The target is a cyclic nucleotide-binding domain-containing protein from bacteria; domains of this family typically bind small signalling molecules such as cyclic AMP. Everything said here about structure and binding is computed, and nothing has been measured.

Target sequence: MVKASLLSKFSIFNGLNKEQLEKIVEKGEEAAFKEGEAIVKEGESGQTMYLILEGEVEVSKTLTLRVSKSDFESREKTITRFSSKDHLFFGEIALLGDSTRTATVTALTDCSLYSIKKEDFEALGEEYPVLGYKLVRNISRILCDYLKKANSDILKLTTALSIALTK

The binder is a minibinder of 71 residues, built from three helices.

Starting design: FNPAVETAHTVAEIAYIAHYAIAQADDAGDPALSRDLRRKLRRFLRAARELFPDNPGVQRNVSEGFDELDQ

Co-folded model of the target and the binder:
């Protein structure tokens, strides 16, 4: 049984008290994945957020190359890896909006994840409005930080390209 | 959505495009173009390594990009 103290390590639950965390424990489910099993696949629709409790995962995305005006080549590329020590969660945007997966996440070892479906997240917020507010506030703060980081990273990437192309 | 993952992906995309262009130059028998493209890719990979020191995905993809250039 997943304990509220384990969930409190995930930043999406920042500022939740023990009673609020226990409501999340009641609504979510443990999910097991075997080594090599895809947890989510890029381009598929999904309405579940996952938290990595045990194990390691690989994140992969499609590399796309335009070889002519109408032709593309593509291949899947491992982008990065995470372990349970990272307290990684993913799929949180699917709880609020568009459910299209942006990457493939694959178990590198046998994994234990915690899953929360969009419908259960919405039911939690309707039953416990203060908990719902805190969750949406946390997701919003995470998205704000992501936007700032993405903008900063774009500038760094253009700098790296400029360096590469300068004689 | 994770910006660190997206940044690492973009580095991999740029390397993928560059390796394709290098392969095209080699196939065309254009060693000057091939050398120029390899030089530019090395500069990009070095700059990305320095600009993203705390992004493990970028560091991995840079390392792999250098390894591919050395084949």
């Amino acid at each position: 049984m997943v304990k509220a103290s384990l969930l409190s390590k995930f930043s999406i639950f920042n500022g939740l008290n023990k009673e609020q965390l226990e409501k999340i424990v009641e609504k979510g489910e443990e999910a097991a994945f075997k080594e090599g099993e895809a947890i989510v696949k890029e381009g598929e629709s999904g309405q579940t957020m996952y938290l990595i409790l045990e194990g390691e995962v690989e994140v992969s995305k499609t590399l796309t190359l335009r070889v002519s005006k109408s032709d593309f080549e593509s291949r899947e590329k491992t982008i990065t890896r995470f372990s349970s020590k990272d307290h990684l969660f993913f799929g949180e945007i699917a709880l609020l909006g568009d459910s299209t997966r942006t990457a493939t996440v694959t178990a590198l070892t046998d994994c234990s994840l915690y899953s929360i479906k969009k419908e259960d997240f919405e039911a939690l917020g309707e039953e416990y409005p203060v908990l719902g507010y805190k969750l949406v506030r946390n997701i919003s703060r995470i998205l704000c930080d992501y936007l700032k980081k993405a903008n900063s990273d774009i500038l760094k990437l253009t700098t790296a390209l400029s360096i590469a192309l300068t004689k | 959505f994770n910006p660190a993952v997206e940044t690492a992906h973009t580095v991999a995309e740029i390397a993928y495009i560059a390796h394709y262009a290098i392969a095209q130059a080699d196939d065309a028998g254009d060693p000057a173009l091939s050398r120029d493209l390899r030089r530019k890719l090395r500069r990009f990979l070095r700059a990305a390594r320095e600009l993203f020191p705390d992004n493990p995905g970028v560091q991995r993809n840079v390392s792999e990009g250098f390894d591919e250039l050395d084949q």

How does this design sit? Its first helix runs along two parts of the target. On one side, the binder's Ala12, Glu13, Tyr16, Ile17 and Tyr20 meet the strand that holds the target's Leu63, Thr64 and Leu65. On the other, Pro3, Thr7, Thr10 and Ile14 face target helices, touching residues such as Tyr146, Asp153, Leu157 and Leu161. Helix 2 brings Phe44, Ala47 and Leu51 against the target's Ala160 and its neighbours, and Phe52, just after it, covers Asp153, Lys156 and Leu157. Helix 3 places Glu64 in a salt bridge with the target's Lys77, while Arg60 lies near Arg81, a residue of like charge.

Each mutant below is compared with the baseline, meaning the best design so far. If a mutant replaces the baseline, its substitutions are carried forward; otherwise they are dropped.

Q: The first mutant changes tyrosine 16 to tryptophan. In the baseline, Tyr16 on helix 1 lies against the target's Leu63, Thr64, Leu65 and Arg75. What does a larger aromatic ring do here?

A: It ranks level with the baseline, which stays as it is. Trp16 keeps all four neighbours and adds Glu73 and Ser74. Those additions are mostly to polar residues, which may be why the extra size brings no predicted gain.

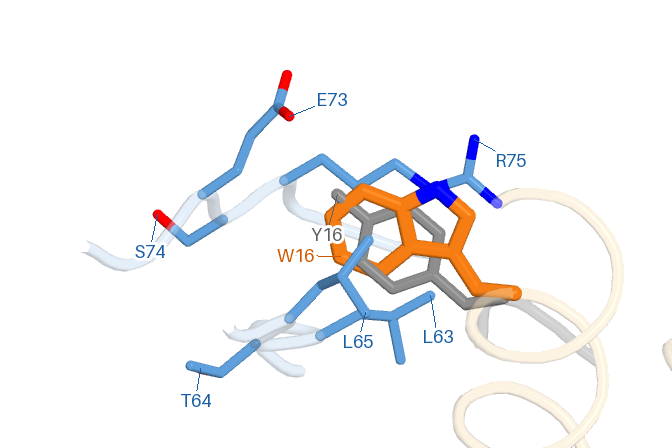
Tyrosine 16 to tryptophan, with the old side chain in gray, the new one in orange and the target's Leu63, Thr64, Leu65, Glu73, Ser74 and Arg75 in blue. In every panel, a dashed line is a polar contact in that particular model; the discussion ignores those that don't recur across predictions.

Q: Next come three substitutions together: alanine 12 to leucine, arginine 43 to methionine and leucine 51 to tyrosine. Ala12 touches the target's Leu63. Arg43 lies on Ala164 and hydrogen-bonds to the backbone of Thr166. Leu51 covers Lys156, Thr159 and Ala160. Does the trio help?

A: This mutant scores below the baseline, so none of the three is kept. Leu12 adds contact with Lys77, and Tyr51 holds the same three neighbours as before. Met43 reaches Lys167 but cannot replace arginine's hydrogen bond, and Glu13 loses its own bond to the backbone of Thr64. Those losses may contribute, though the trio cannot be separated.

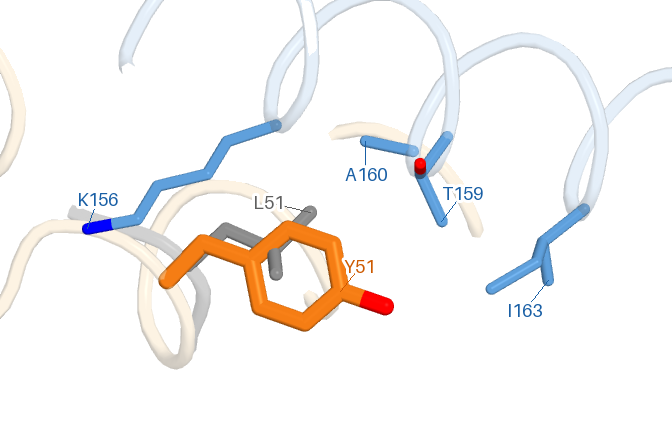
Leucine 51 to tyrosine, shown with the target's Lys156, Thr159, Ala160 and Ile163.

Q: Now glutamate 13 to glutamine, alone. Glu13 rests on the target's Leu63 and hydrogen-bonds to the backbone of Thr64. Does its negative charge matter?

A: Hardly, by this prediction: the mutant is computed to be about neutral, and the baseline stands. Gln13 keeps both the contact with Leu63 and the bond to Thr64's backbone. The likely reading is that this spot needs a polar side chain of this length more than it needs a charge.

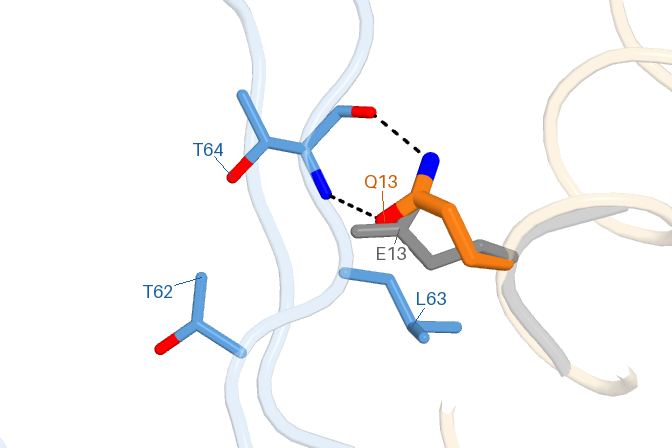
Glutamate 13 to glutamine, shown with the target's Thr62, Leu63 and Thr64.

Q: Another trio: glutamate 6 to tyrosine, histidine 9 to glutamine and phenylalanine 52 to tyrosine. Glu6 forms a salt bridge with the target's Lys61. His9 touches Lys61 and Ile79 and hydrogen-bonds to the backbone of Thr62. Phe52 lies on Asp153, Lys156 and Leu157. What happens when all three change?

A: The mutant is predicted to diminish binding by a wide margin, and the baseline remains. Tyr6 turns to Ala150 and Ile154, leaving Lys61 without its partner of opposite charge. Gln9 loses the bond to Thr62, while Tyr52 keeps its neighbours and gains a hydrogen bond to Asp153. The lost salt bridge is a plausible part of the cost, but no single substitution can be blamed.

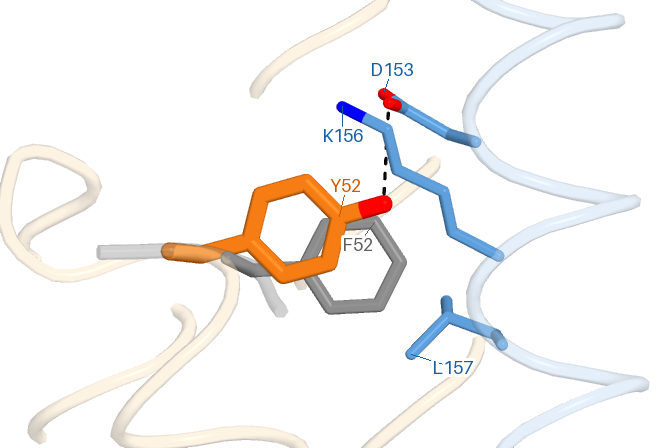
Phenylalanine 52 to tyrosine, shown with the target's Asp153, Lys156 and Leu157.

Q: Consider phenylalanine 44 to leucine. Phe44, on helix 2, sits against the target's Ala160 and Leu161. Both side chains are greasy; is leucine enough?

A: Not according to the computation, which ranks this mutant lower than the baseline. Phe44 therefore stays. Leu44 still touches Leu161 and picks up Ala164, but it lets go of Ala160. Leucine is smaller and has no aromatic ring, so it probably covers this patch less fully.

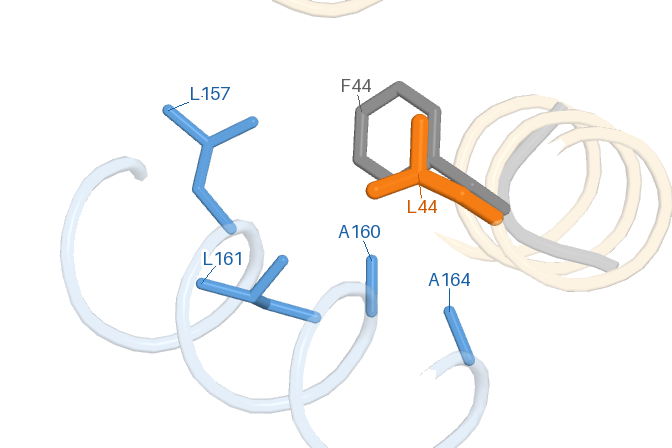
Phenylalanine 44 to leucine, shown with the target's Leu157, Ala160, Leu161 and Ala164.

Q: Three more together: tyrosine 16 to phenylalanine, phenylalanine 44 to threonine and glutamate 64 to aspartate. Tyr16 lies on the target's Leu63, Thr64, Leu65 and Arg75, Phe44 on Ala160 and Leu161, and Glu64 pairs with Lys77. How does the mutant fare?

A: It scores below the baseline and is set aside. Phe16 holds its old neighbours and adds Glu73 and Ser74, and Asp64 keeps the salt bridge. Thr44, however, only grazes Leu161 and Ala164. A small, partly polar side chain in a greasy patch is the likeliest weakness, although the three are not tested apart here.

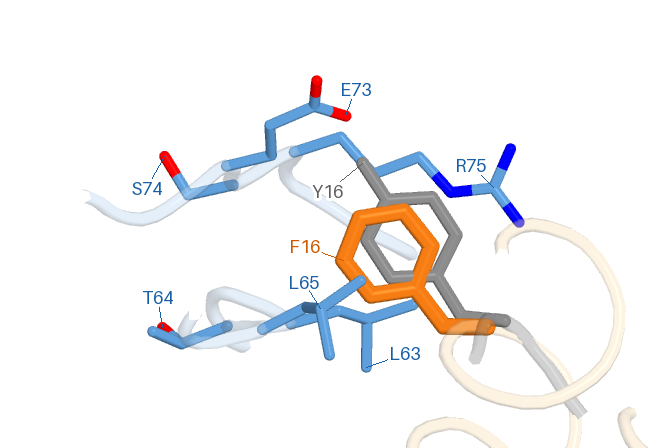
Tyrosine 16 to phenylalanine, shown with the target's Leu63, Thr64, Leu65, Glu73, Ser74 and Arg75.

Q: What of phenylalanine 1 to tyrosine, leucine 51 to asparagine and phenylalanine 52 to tyrosine? Phe1, in the loop before helix 1, has only light contact with the target's Glu92, Ile93, Thr102 and Tyr146. Leu51 covers Lys156, Thr159 and Ala160, and Phe52 covers Asp153, Lys156 and Leu157.

A: This mutant ranks far lower, and the baseline is unchanged. Tyr1 settles more firmly on Ile93 and Tyr146, and Tyr52 adds hydrogen bonds to Asp153. Asn51 is left with slight contact to Lys156 and Ala160. Replacing greasy leucine with a polar side chain probably hurts, but the result belongs to the whole set.

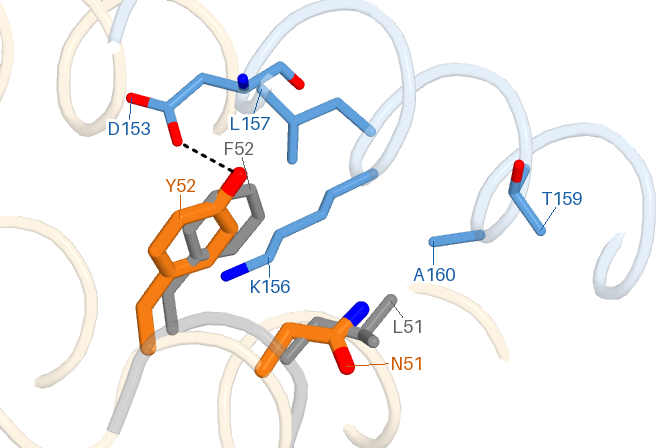
Phenylalanine 52 to tyrosine and leucine 51 to asparagine, shown with the target's Asp153, Lys156, Leu157, Thr159 and Ala160.

Q: Proline 3 to arginine is a single substitution near the start of helix 1. Pro3 touches the target's Tyr146, Lys149 and Ala150. Can a long, charged side chain serve there?

A: It is computed to be unfavorable, so Pro3 stays in the baseline. Arg3 keeps Lys149 and Ala150 but loses Tyr146. It also sets a positive charge beside the positive Lys149, which is a likely reason for the drop.

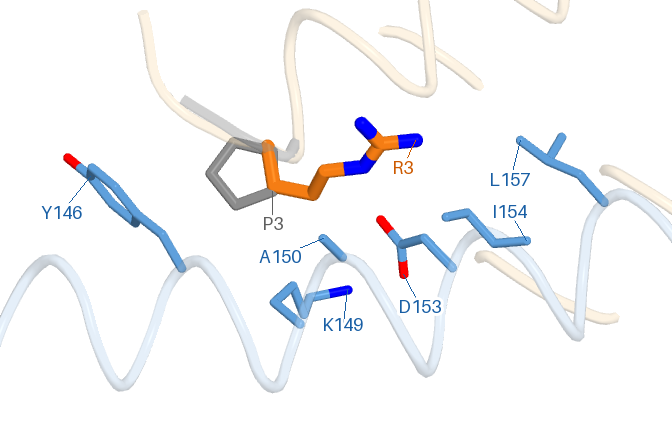
Proline 3 to arginine, shown with the target's Tyr146, Lys149, Ala150, Asp153, Ile154 and Leu157.

Q: Back to helix 2, with phenylalanine 44 to lysine. The baseline's Phe44 rests on the target's Ala160 and Leu161. What does a charge do here?

A: The mutant falls far below the baseline, which keeps its phenylalanine. Lys44 touches Leu161 and Ala164 but not Ala160, and Leu51 nearby loses Thr159. A charged group is probably a poor match for such greasy neighbours.

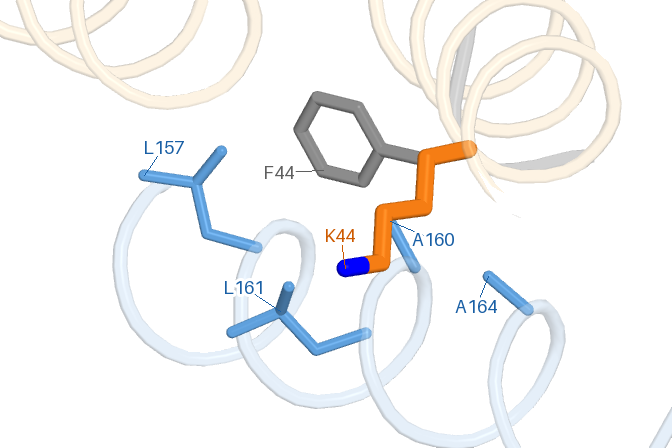
Phenylalanine 44 to lysine, shown with the target's Leu157, Ala160, Leu161 and Ala164.

Q: Take leucine 51 to phenylalanine, by itself. Leu51, near the end of helix 2, covers the target's Lys156, Thr159 and Ala160. Does a ring fit?

A: This one is predicted to boost binding, and the mutant becomes the new baseline, with Phe51 carried forward. Phe51 keeps all three neighbours and adds Ile163. Its larger greasy surface probably accounts for the gain.

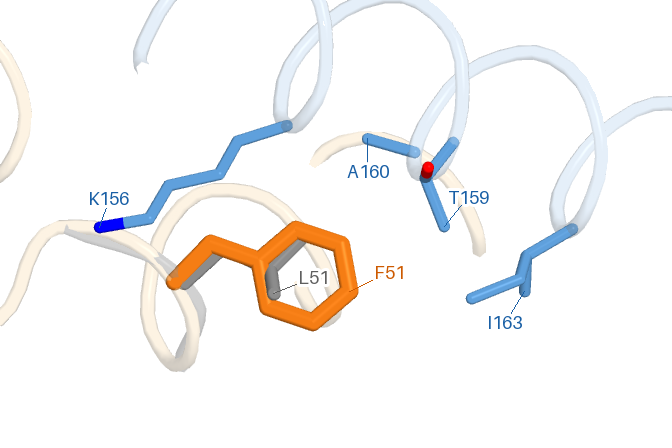
Leucine 51 to phenylalanine, shown with the target's Lys156, Thr159, Ala160 and Ile163.

Q: The same position again: phenylalanine 51 to lysine. Phe51 now touches the target's Lys156, Thr159, Ala160 and Ile163. Would a long, charged chain do as well?

A: The mutant ranks lower than the baseline, and Phe51 stays. Lys51 still reaches Lys156, Thr159 and Ala160 but loses Ile163. It also brings a positive charge next to Lys156, which likely counts against it.

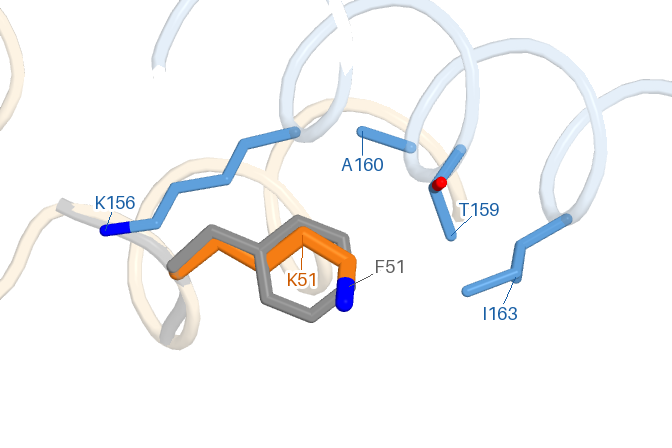
Phenylalanine 51 to lysine, shown with the target's Lys156, Thr159, Ala160 and Ile163.

Q: Now arginine 39 to serine, also on helix 2. In the current baseline, Arg39 hydrogen-bonds to the backbone of the target's Lys167. What is that bond worth?

A: Little, it seems: the mutant scores about even with the baseline, which is kept. Ser39 has no lasting contact with the target, and Arg43 loses a bond to the backbone of Ile163. The hydrogen bond at the edge of the contact list probably adds little to the prediction.

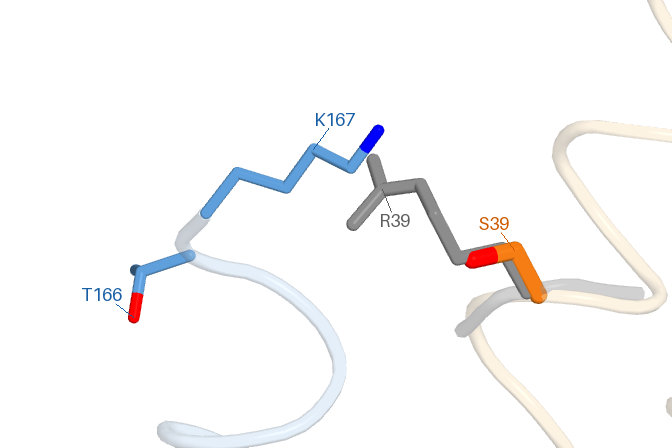
Arginine 39 to serine, shown with the target's Thr166 and Lys167.

Q: Three substitutions on the first helix and the loop before it: phenylalanine 1 to tryptophan, proline 3 to tryptophan and tyrosine 16 to valine. Phe1 touches the target's Tyr146; Pro3 touches Tyr146, Lys149 and Ala150; Tyr16 lies on Leu63, Thr64, Leu65 and Arg75. What do two large rings and one smaller side chain do together?

A: Together they are computed to be unfavorable, and all three are dropped. Trp1 moves to Val59 and Phe90, with its backbone hydrogen-bonding to Tyr146. Trp3 touches Lys149 and Asp153, while Val16 keeps only Leu63 and Leu65. Valine's smaller size may leave part of the strand uncovered, but the set does not show which change costs most.

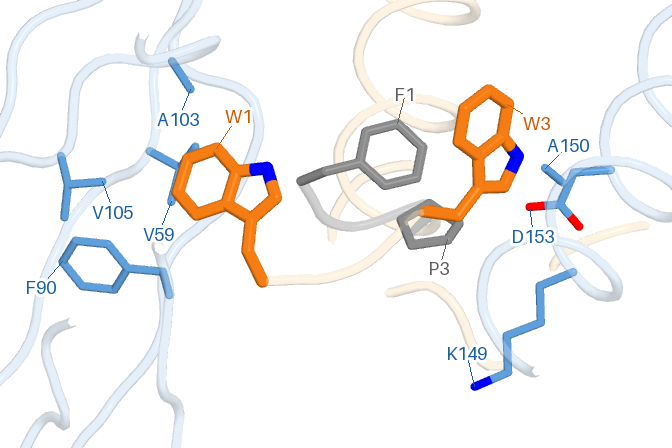
Phenylalanine 1 to tryptophan and proline 3 to tryptophan, with the old binder laid onto the new pose and the target's Val59, Phe90, Ala103, Val105, Lys149, Ala150 and Asp153 shown.

Q: Threonine 10 to isoleucine is next. Thr10, midway along helix 1, touches the target's Leu157. Does a greasier side chain gain anything against leucine?

A: No clear change is predicted: the mutant ranks alongside the baseline, and Thr10 remains. Ile10 meets the same Leu157 and nothing more, while Ile17 loses its contact with Leu65. With no new neighbour to cover, the added greasy surface probably has little to work on.

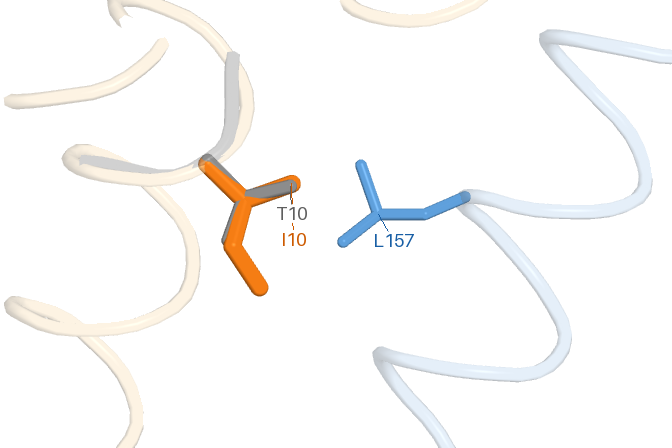
Threonine 10 to isoleucine, shown with the target's Leu157.

Q: And valine 5 to tryptophan? Val5, on helix 1, lies against the target's Val59, Ile79 and Phe82. Is there something to win with a much larger side chain?

A: The prediction shows no real difference, so the baseline keeps Val5. Trp5 holds the same three residues and adds Thr80. The contacts do not explain why so much extra size counts for so little.

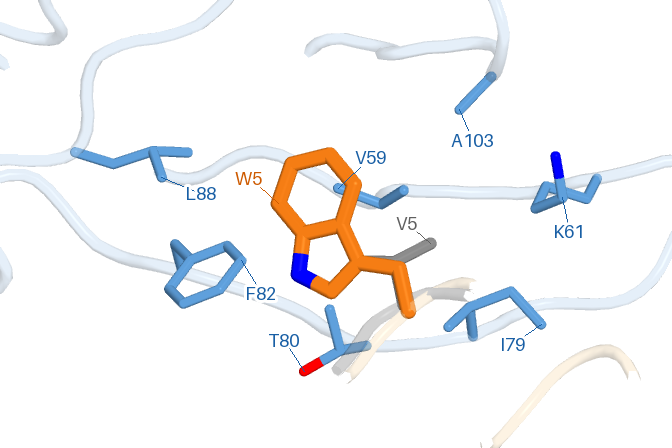
Valine 5 to tryptophan, shown with the target's Val59, Lys61, Ile79, Thr80, Phe82, Leu88 and Ala103.

Q: Now a set of three: glutamate 13 to glutamine, tyrosine 20 to histidine and asparagine 61 to glutamine. Glu13 touches the target's Leu63 and bonds to the backbone of Thr64. Tyr20 lies on Leu65 and Val67. Asn61, on helix 3, only skims Lys77, Thr78 and Ile79. What does the combination do?

A: It ranks higher than the baseline and replaces it, so all three substitutions join Phe51. Gln13 keeps its old contacts, and His20 keeps Leu65 but gives up Val67. Gln61 now rests on Ile79 and hydrogen-bonds to Lys77 and to the backbone of Thr78 and Ile79. Glutamine's longer polar side chain may well help, but the gain belongs to the set; only position 13 has been tried alone, on an earlier baseline, where it made little difference.

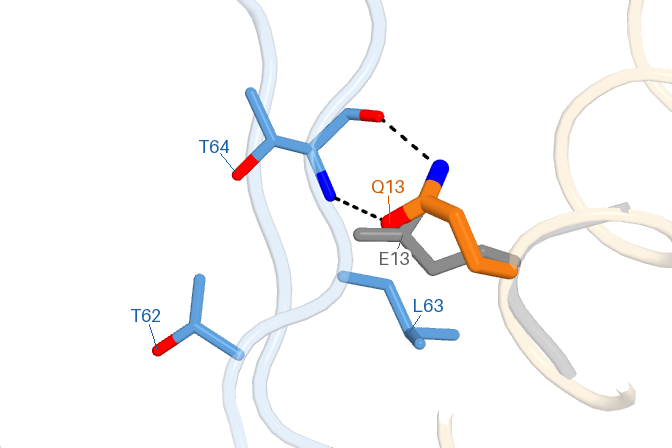
Glutamate 13 to glutamine, shown with the target's Thr62, Leu63 and Thr64.

Q: Consider arginine 43 to tyrosine. On helix 2, Arg43 hydrogen-bonds to the backbone of the target's Ile163, Ala164 and Thr166 and also lies on Ala164. Can an aromatic ring stand in for those bonds?

A: It comes out roughly equal, and the baseline keeps Arg43. Tyr43 has none of the three hydrogen bonds, but it still covers Ala164 and adds Lys167. The new ring contact may offset the lost bonds.

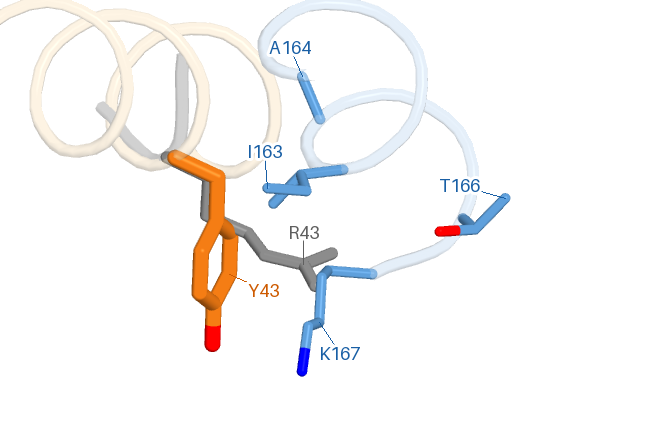
Arginine 43 to tyrosine, shown with the target's Ile163, Ala164, Thr166 and Lys167.

So which design stands at the end? It is the baseline carrying leucine 51 to phenylalanine, glutamate 13 to glutamine, tyrosine 20 to histidine and asparagine 61 to glutamine. It is computed to rank far above the starting design, and its modelled interface is a confident one.

Final design: FNPAVETAHTVAQIAYIAHHAIAQADDAGDPALSRDLRRKLRRFLRAAREFFPDNPGVQRQVSEGFDELDQ

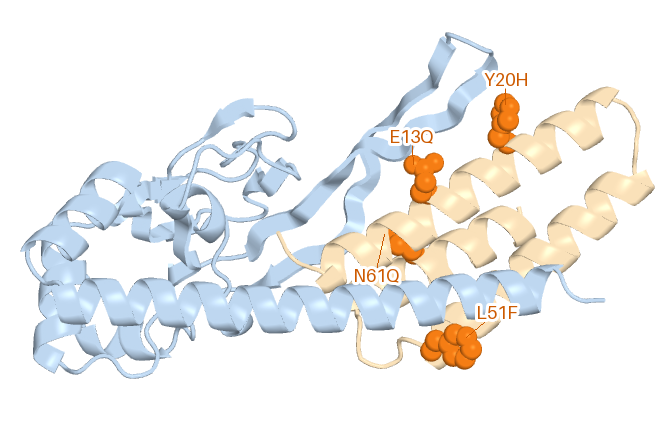
The whole final complex, with the target in pale blue, the binder in pale orange and the side chains that differ from the starting design as orange spheres.

What, then, does this target want from a binder? The predictions favor greasy, aromatic side chains on helix 2, facing the target's Ala160 and its neighbours. At position 44, phenylalanine outranks leucine and, by a wide margin, lysine; threonine also loses, though in a group. At position 51, phenylalanine ranks above both leucine and lysine, while tyrosine and asparagine appear only in losing groups.

Near the start of helix 1, the predictions favor keeping Pro3 and avoiding a positive charge beside the target's Lys149. Glu6, which pairs with Lys61, is also best kept, though it was changed only alongside others. Along the strand at Leu63 to Leu65, position 16 accepts tyrosine or tryptophan about equally, and position 13 works with either glutamate or glutamine. On helix 3, a glutamine at position 61 that can hydrogen-bond to the target's second strand looks promising, but its share of the gain is not isolated.

Elsewhere there is more freedom: single substitutions at positions 5, 10, 39 and 43 change little. Extra size or an extra contact is therefore no promise of a higher rank. What the predictions most clearly warn against is placing a charge where the target offers a greasy surface.